The target is a Rieske domain-containing protein from unclassified candidate division Zixibacteria.

Target sequence: MADYKVAKLGEVPPGKTKIVTAGKKELVLCNIEGVYYCIDNVCTHDEGPLGEGVLEGDVIECPRHGAQFKVTTGEVVLMPAVVPIATYPVRLQGDQITVTLEG

Starting minibinder sequence: NRRDGESEEERERRIRFFKFLTEFFTPFIEEIIERVAERFGLSERGIRLLRRALYRFEGEILERLYERIFEYLQ

In silico complex, binder last:
């Protein structure tokens, strides 16, 4: 279990995402109306880069085949993905945004 | 996704079933999208809407097929 600073407050506006690095992983930090969520940057269908996709509400769409996931829970919303995407705890400490990875 | 009353073994079987079928059907679905888009001159938005519709339809079909094949386990 390790905490990583991935961004500062203000770097990811509401409704936007940012690809961030935590250790050796690429993740996607999502801002939904001031609440932060974090998921893998690797689509479970074909490993497409989710952080390059579109966030609409709480659903992110992979840029390759349009698989959709809820960023709040990781649940699949639309095929061709079948397996949920991993999510990671996010904490806001002052102006610092940290993500927790567990092994 | 998890389902009410589903054991871990049942979940793994369901995932294998859907992954097998989606892997088989995805190239076919993408070919349909490409051909329809070309023939009818679809915009990028039209292609995105068509793709969403086809994958939603696939999901509904696969769910019904799963239920039929494994209904004796309910």
């Amino acid at each position: 279990m390790a905490d990583y600073k991935v961004a500062k407050l203000g770097e990811v506006p509401p409704g936007k995402t940012k690809i961030v690095t935590a250790g050796k992983k690429e993740l996607v930090l999502c801002n939904i109306e001031g609440v932060y969520y974090c998921i893998d940057n690797v689509c479970t269908h074909d490993e497409g880069p989710l952080g390059e996709g579109v966030l609409e509400g709480d659903v992110i769409e992979c840029p390759r085949h349009g698989a959709q996931f809820k960023v709040t829970t990781g649940e699949v919303v639309l095929m061709p993905a079948v397996v949920p995407i991993a999510t990671y705890p996010v904490r806001l400490q002052g102006d610092q945004i940290t993500v927790t990875l567990e092994g | 996704n998890r389902r009410d009353g589903e054991s871990e073994e049942e979940r793994e079987r369901r995932i294998r079933f859907f992954k097998f079928l989606t892997e088989f059907f995805t190239p076919f679905i993408e070919e349909i999208i490409e051909r329809v888009a070309e023939r009818f001159g679809l915009s990028e938005r039209g292609i995105r809407l068509l793709r969403r519709a086809l994958y939603r339809f696939e999901g509904e079909i696969l769910e019904r097929l799963y239920e039929r094949i494994f209904e004796y386990l309910q």

All structures and outcomes here are computed predictions rather than measurements, so real binding may differ.

## Mutant 1: F18Q, R52V

With F18Q and R52V, the binder is predicted to bind worse than the starting design, which remains the template. In the template, F18 rests against target V82, while R52 forms salt bridges with target E56 and E61 and touches target L78. The mutant cannot be placed reliably, perhaps because it gives up both an aromatic ring and a positive charge.

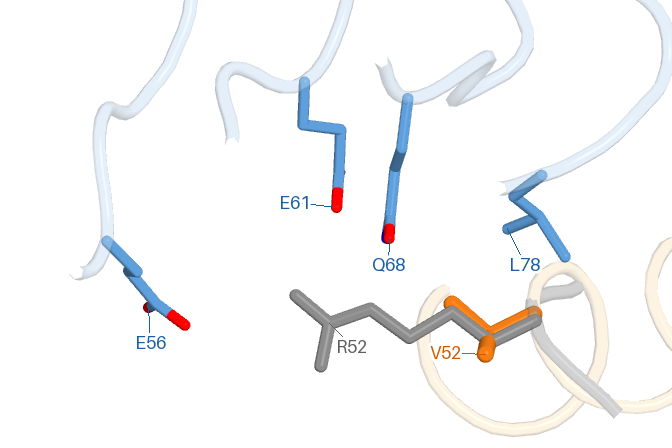
R52V beside target E56, E61 and L78, with the old side chain gray, the new one orange and target residues blue. In every panel, a dashed line is a polar contact in that particular model; a bond that most other predictions lack is treated as absent in the text.

## Mutant 2: T22S, R56K, E58L

T22S, R56K and E58L improve predicted binding, and this mutant becomes the template. On helix 1, T22 lay against target M79, whereas S22 hydrogen-bonds to the backbone of target P80. K56, like the arginine before it, grazes target L78, and L58 touches target M79 less than E58 did. Binder N1 loses its hold on target E75 and V76, and binder K19 loosens from target V82. The new hydrogen bond may outweigh these losses, though no substitution is tested alone.

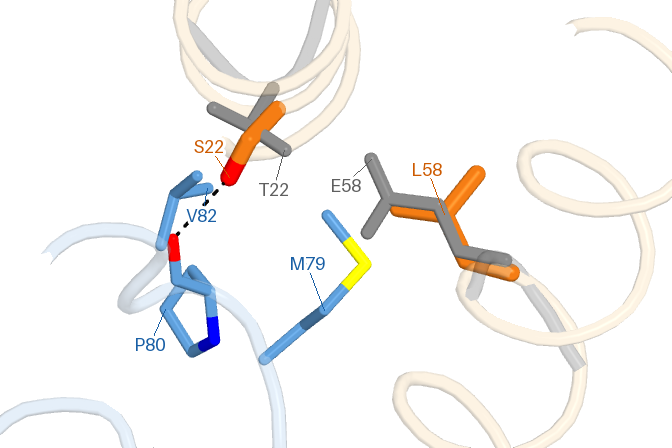
T22S and E58L near target M79, P80 and V82.

## Mutant 3: N1V, E30Y, R48H

The mutant carrying N1V, E30Y and R48H is predicted to bind far worse. Template E30 lies against target H65, while N1 and R48 only brush target P84 and E61, respectively. A bulky tyrosine may fit poorly beside the histidine, but without a dependable model of the complex the cause stays open.

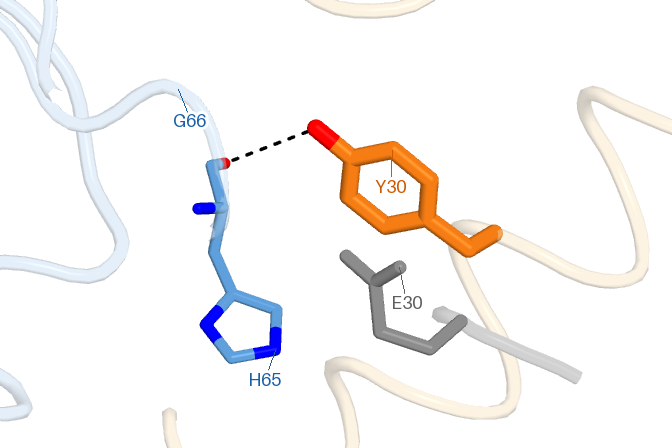
E30Y next to target H65 and G66.

## Mutant 4: I15Q, R52N, Y55Q

Predicted binding worsens with I15Q, R52N and Y55Q. Q15 makes fuller contact with target V82, and Q55 keeps the tyrosine's partners, target L78, M79 and P80. N52 still meets target L78 but trades the salt bridges to target E56 and E61 for a hydrogen bond to the latter. Lost charge pairing, or a polar amide on a hydrophobic patch, could explain the decline.

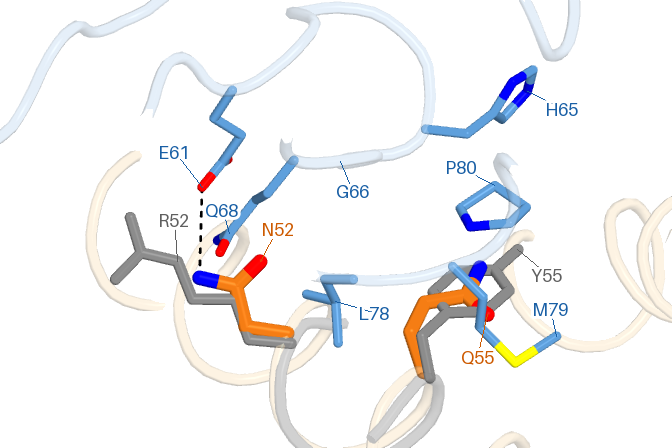
Y55Q and R52N with target E61, L78, M79 and P80.

## Mutant 5: E9R, I15T, E44R

E9R, I15T and E44R leave predicted binding about the same, so the template stands. Neither charge reversal involves a lasting target contact, and T15 skims target V82 and V83 as isoleucine did. Binder R48 gains a salt bridge to target E56, with no evident net benefit.

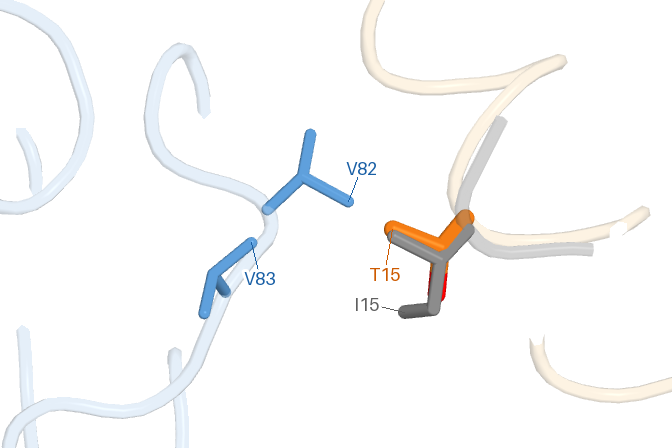
I15T beside target V82 and V83.

## Mutant 6: F18W, T26Y

Together, F18W and T26Y give a design predicted to bind worse. W18 keeps the contact with target V82. Y26 presses against target H45 and H65, which threonine only grazed, and hydrogen-bonds to the latter. However, binder L62 comes away from target M79, suggesting that larger rings can add local contacts while disturbing the fit elsewhere.

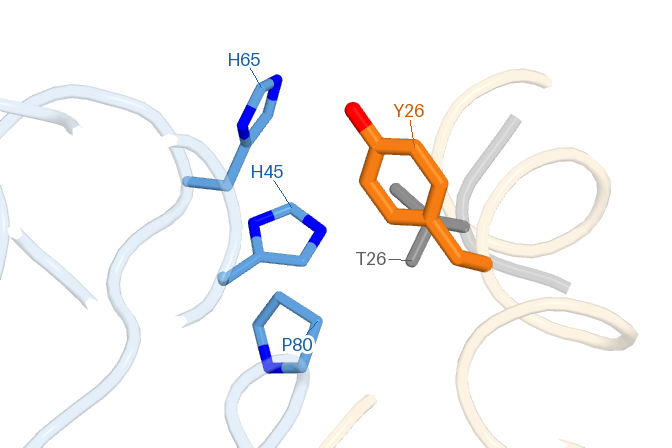
T26Y among target H45, H65 and P80.

## Mutant 7: R48L, R51M

R48L and R51M make predicted binding far worse. On the template's helix 2, R48 lightly touches target E61 and R51 lies against target H65. The mutant's placement is too uncertain to read contacts from, but removing positive charges near an acidic patch is a plausible cause.

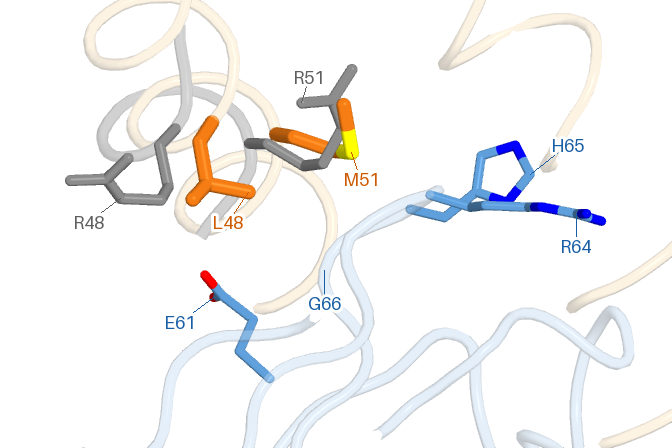
R51M and R48L near target E61, R64 and H65.

## Mutant 8: R48K, K56Y

After R48K and K56Y, the design is expected to bind worse. Before and after, binder position 48 just reaches target E61 and position 56 just reaches target L78, so the contacts do not explain the result.

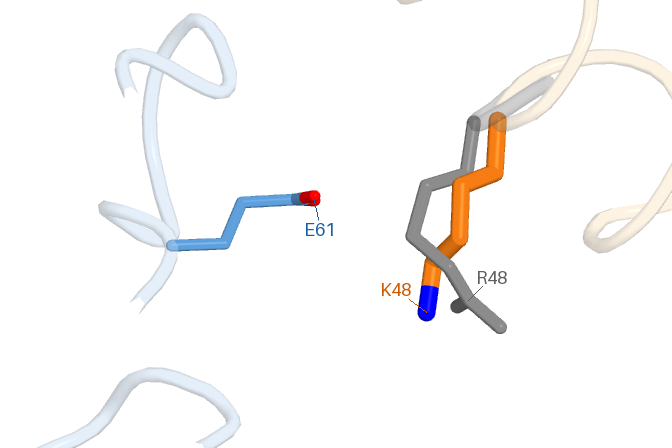
R48K beside target E61.

## Mutant 9: E23D, Y66W

The E23D and Y66W mutant is predicted to bind better, and both substitutions are carried forward. D23 makes a faint contact with target H45 that E23 lacked, while binder position 66 has no stable target contact with either ring. So small a difference hardly accounts for the gain.

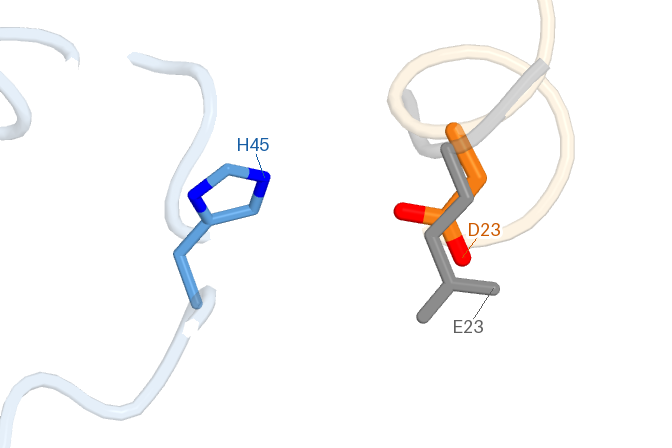
E23D near target H45.

## Mutant 10: E30A, R48I

E30A combined with R48I is predicted to bind worse. A30 loses the contact with target H65. In the current template R48 forms a salt bridge with target E61, which uncharged I48 merely brushes. Binder R51 takes up a bridge to that glutamate and binder T26 settles against the histidine, apparently without making up the loss.

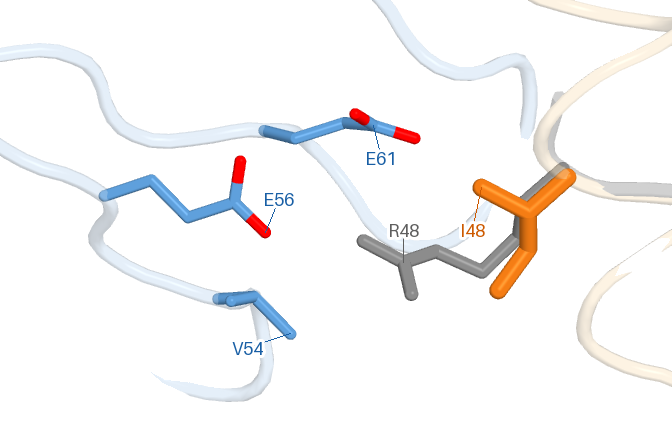
R48I with target V54, E56 and E61.

## Mutant 11: I15T, I33V

With I15T and I33V, predicted binding is better, giving a new template. T15 still skims target V82 and V83, and binder position 33 stays off the interface. Elsewhere, binder N1 regains its contact with target E75 and its hydrogen bond to the backbone of target V76, while binder L58 eases off target M79. Any benefit seems indirect, and I15T brought no gain in the different context of mutant 5.

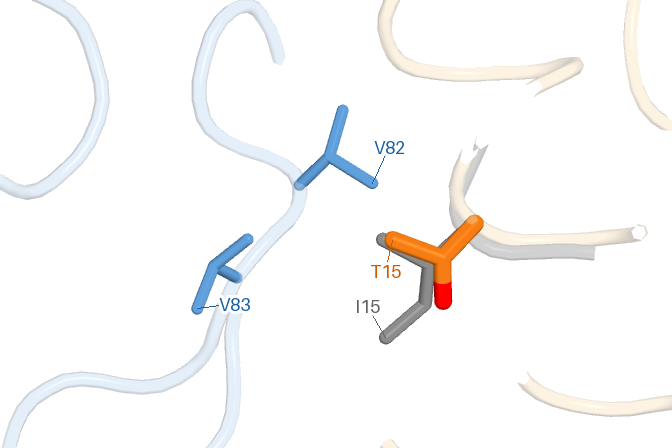
I15T alongside target V82 and V83.

## Mutant 12: D4A, I29V

D4A and I29V lead to worse predicted binding. Neither binder position, in the opening loop and helix 1 respectively, holds a target contact before or after, so the interface offers no explanation.

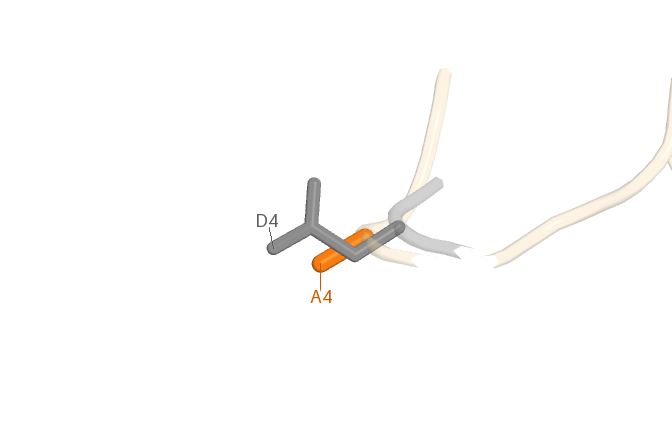
D4A, with no target residue close enough to draw.

## Mutant 13: E38R, I61T

Predicted binding is essentially unchanged by E38R and I61T, and they are not kept. These binder positions, one on each helix, make no persistent target contact with either the old or the new side chains.

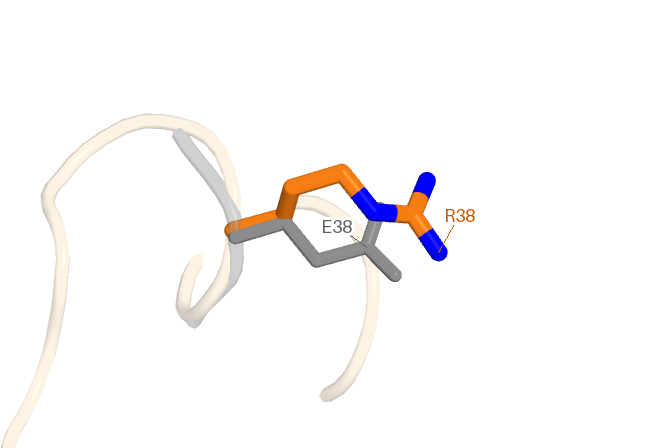
E38R, with no target residue within drawing range.

## Mutant 14: N1S, R48K

A binder bearing N1S and R48K is predicted to bind worse. S1 loses the asparagine's contacts with target E75 and V76. Template R48 now bridges to both target E56 and E61, whereas K48 only grazes target V54 and E61. Lysine keeps the charge, so arginine's reach and broad guanidinium group may matter, although neither mutant containing R48K isolates it.

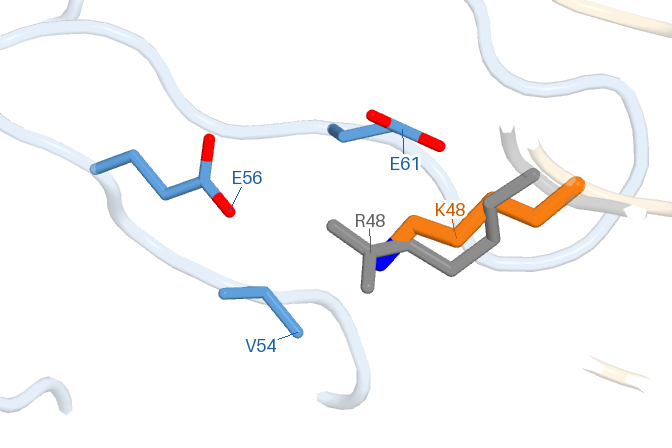
R48K near target V54, E56 and E61.

## Mutant 15: K19R, L62E

K19R and L62E worsen predicted binding. R19 stays peripheral, brushing target T44 and V83 as well as V82. E62 still lies against target M79, but a carboxylate probably suits that nonpolar side chain less than leucine does. Binder R48 and L58 gain packing, yet binder N1 and S22 lose their hydrogen bonds to the target backbone.

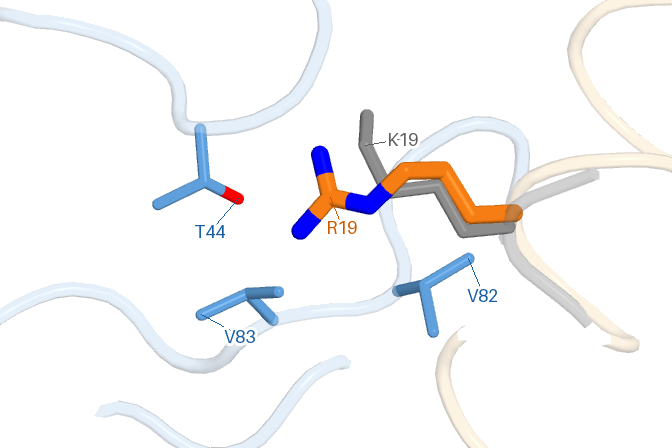
K19R beside target T44, V82 and V83.

## Mutant 16: T15Y, S22I

Introducing T15Y and S22I yields a mutant expected to bind worse. Y15 covers target V82, V83 and P84, where threonine made only glancing contact. I22 sits against target M79 and P80 but has no hydroxyl for the serine's hydrogen bond. That bond may be worth more than the added packing.

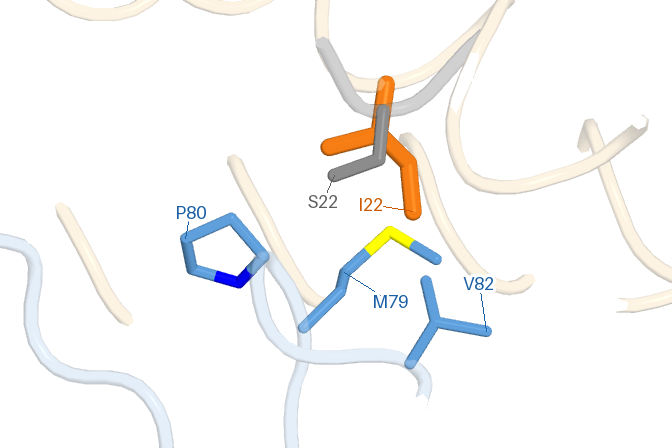
S22I with target M79, P80 and V82.

## Mutant 17: K19I, R52F

With K19I and R52F, the design is predicted to bind worse. I19 fits more closely against target V82, while binder N1 slips from target E75. F52 keeps the contact with target L78 but cannot form salt bridges with target E56 and E61. As in mutant 4, packing at this position seems a poor replacement for charge.

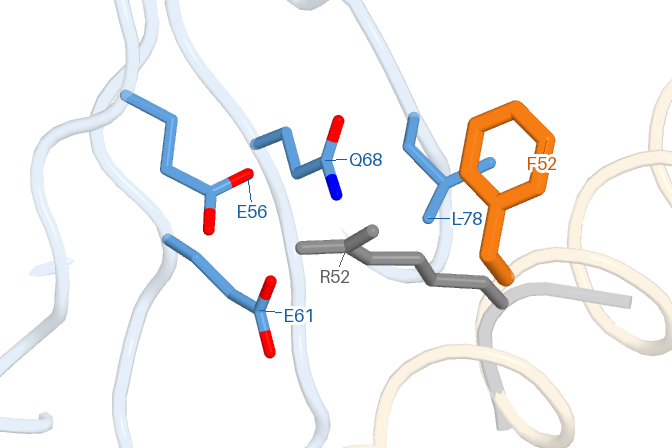
R52F near target E56, E61 and L78.

## What the predictions favor

The best design is mutant 11, which carries I15T, S22 from T22S, E23D, I33V, R56K, E58L and Y66W. It is predicted to bind far better than the start, with a confidently modelled interface.

Final sequence: NRRDGESEEERERRTRFFKFLSDFFTPFIEEIVERVAERFGLSERGIRLLRRALYKFLGEILERLWERIFEYLQ

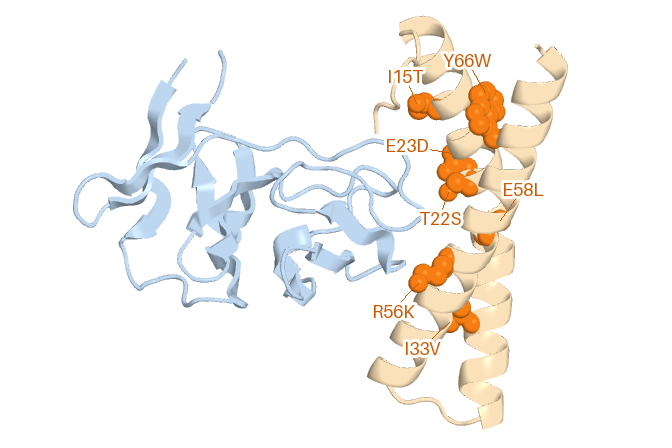
The final complex, with the target pale blue, the binder pale orange and side chains that differ from the start as orange spheres.

The predictions favor arginines at binder positions 48 and 52, paired with the acidic strand residues E56 and E61 of the target. The target's hydrophobic loop is best met by aromatic or aliphatic side chains: binder Y55 on target L78, M79 and P80, binder L62 on target M79, and binder F18 on target V82. Small polar residues, binder S22 and N1, hydrogen-bond to the backbone of target P80 and V76, respectively, while binder E30 and R51 rest their long side chains against target H65.

Because substitutions always come in groups, the cautions are inferences. The predictions disfavor replacing the interface arginines, even with lysine at position 48, exchanging E30 for alanine or tyrosine, putting glutamine or glutamate in place of F18, Y55 or L62, and adding bulk at binder positions 22 or 26. Extra contact alone does not reliably improve predicted binding, particularly when it costs a salt bridge or a hydrogen bond to the target backbone.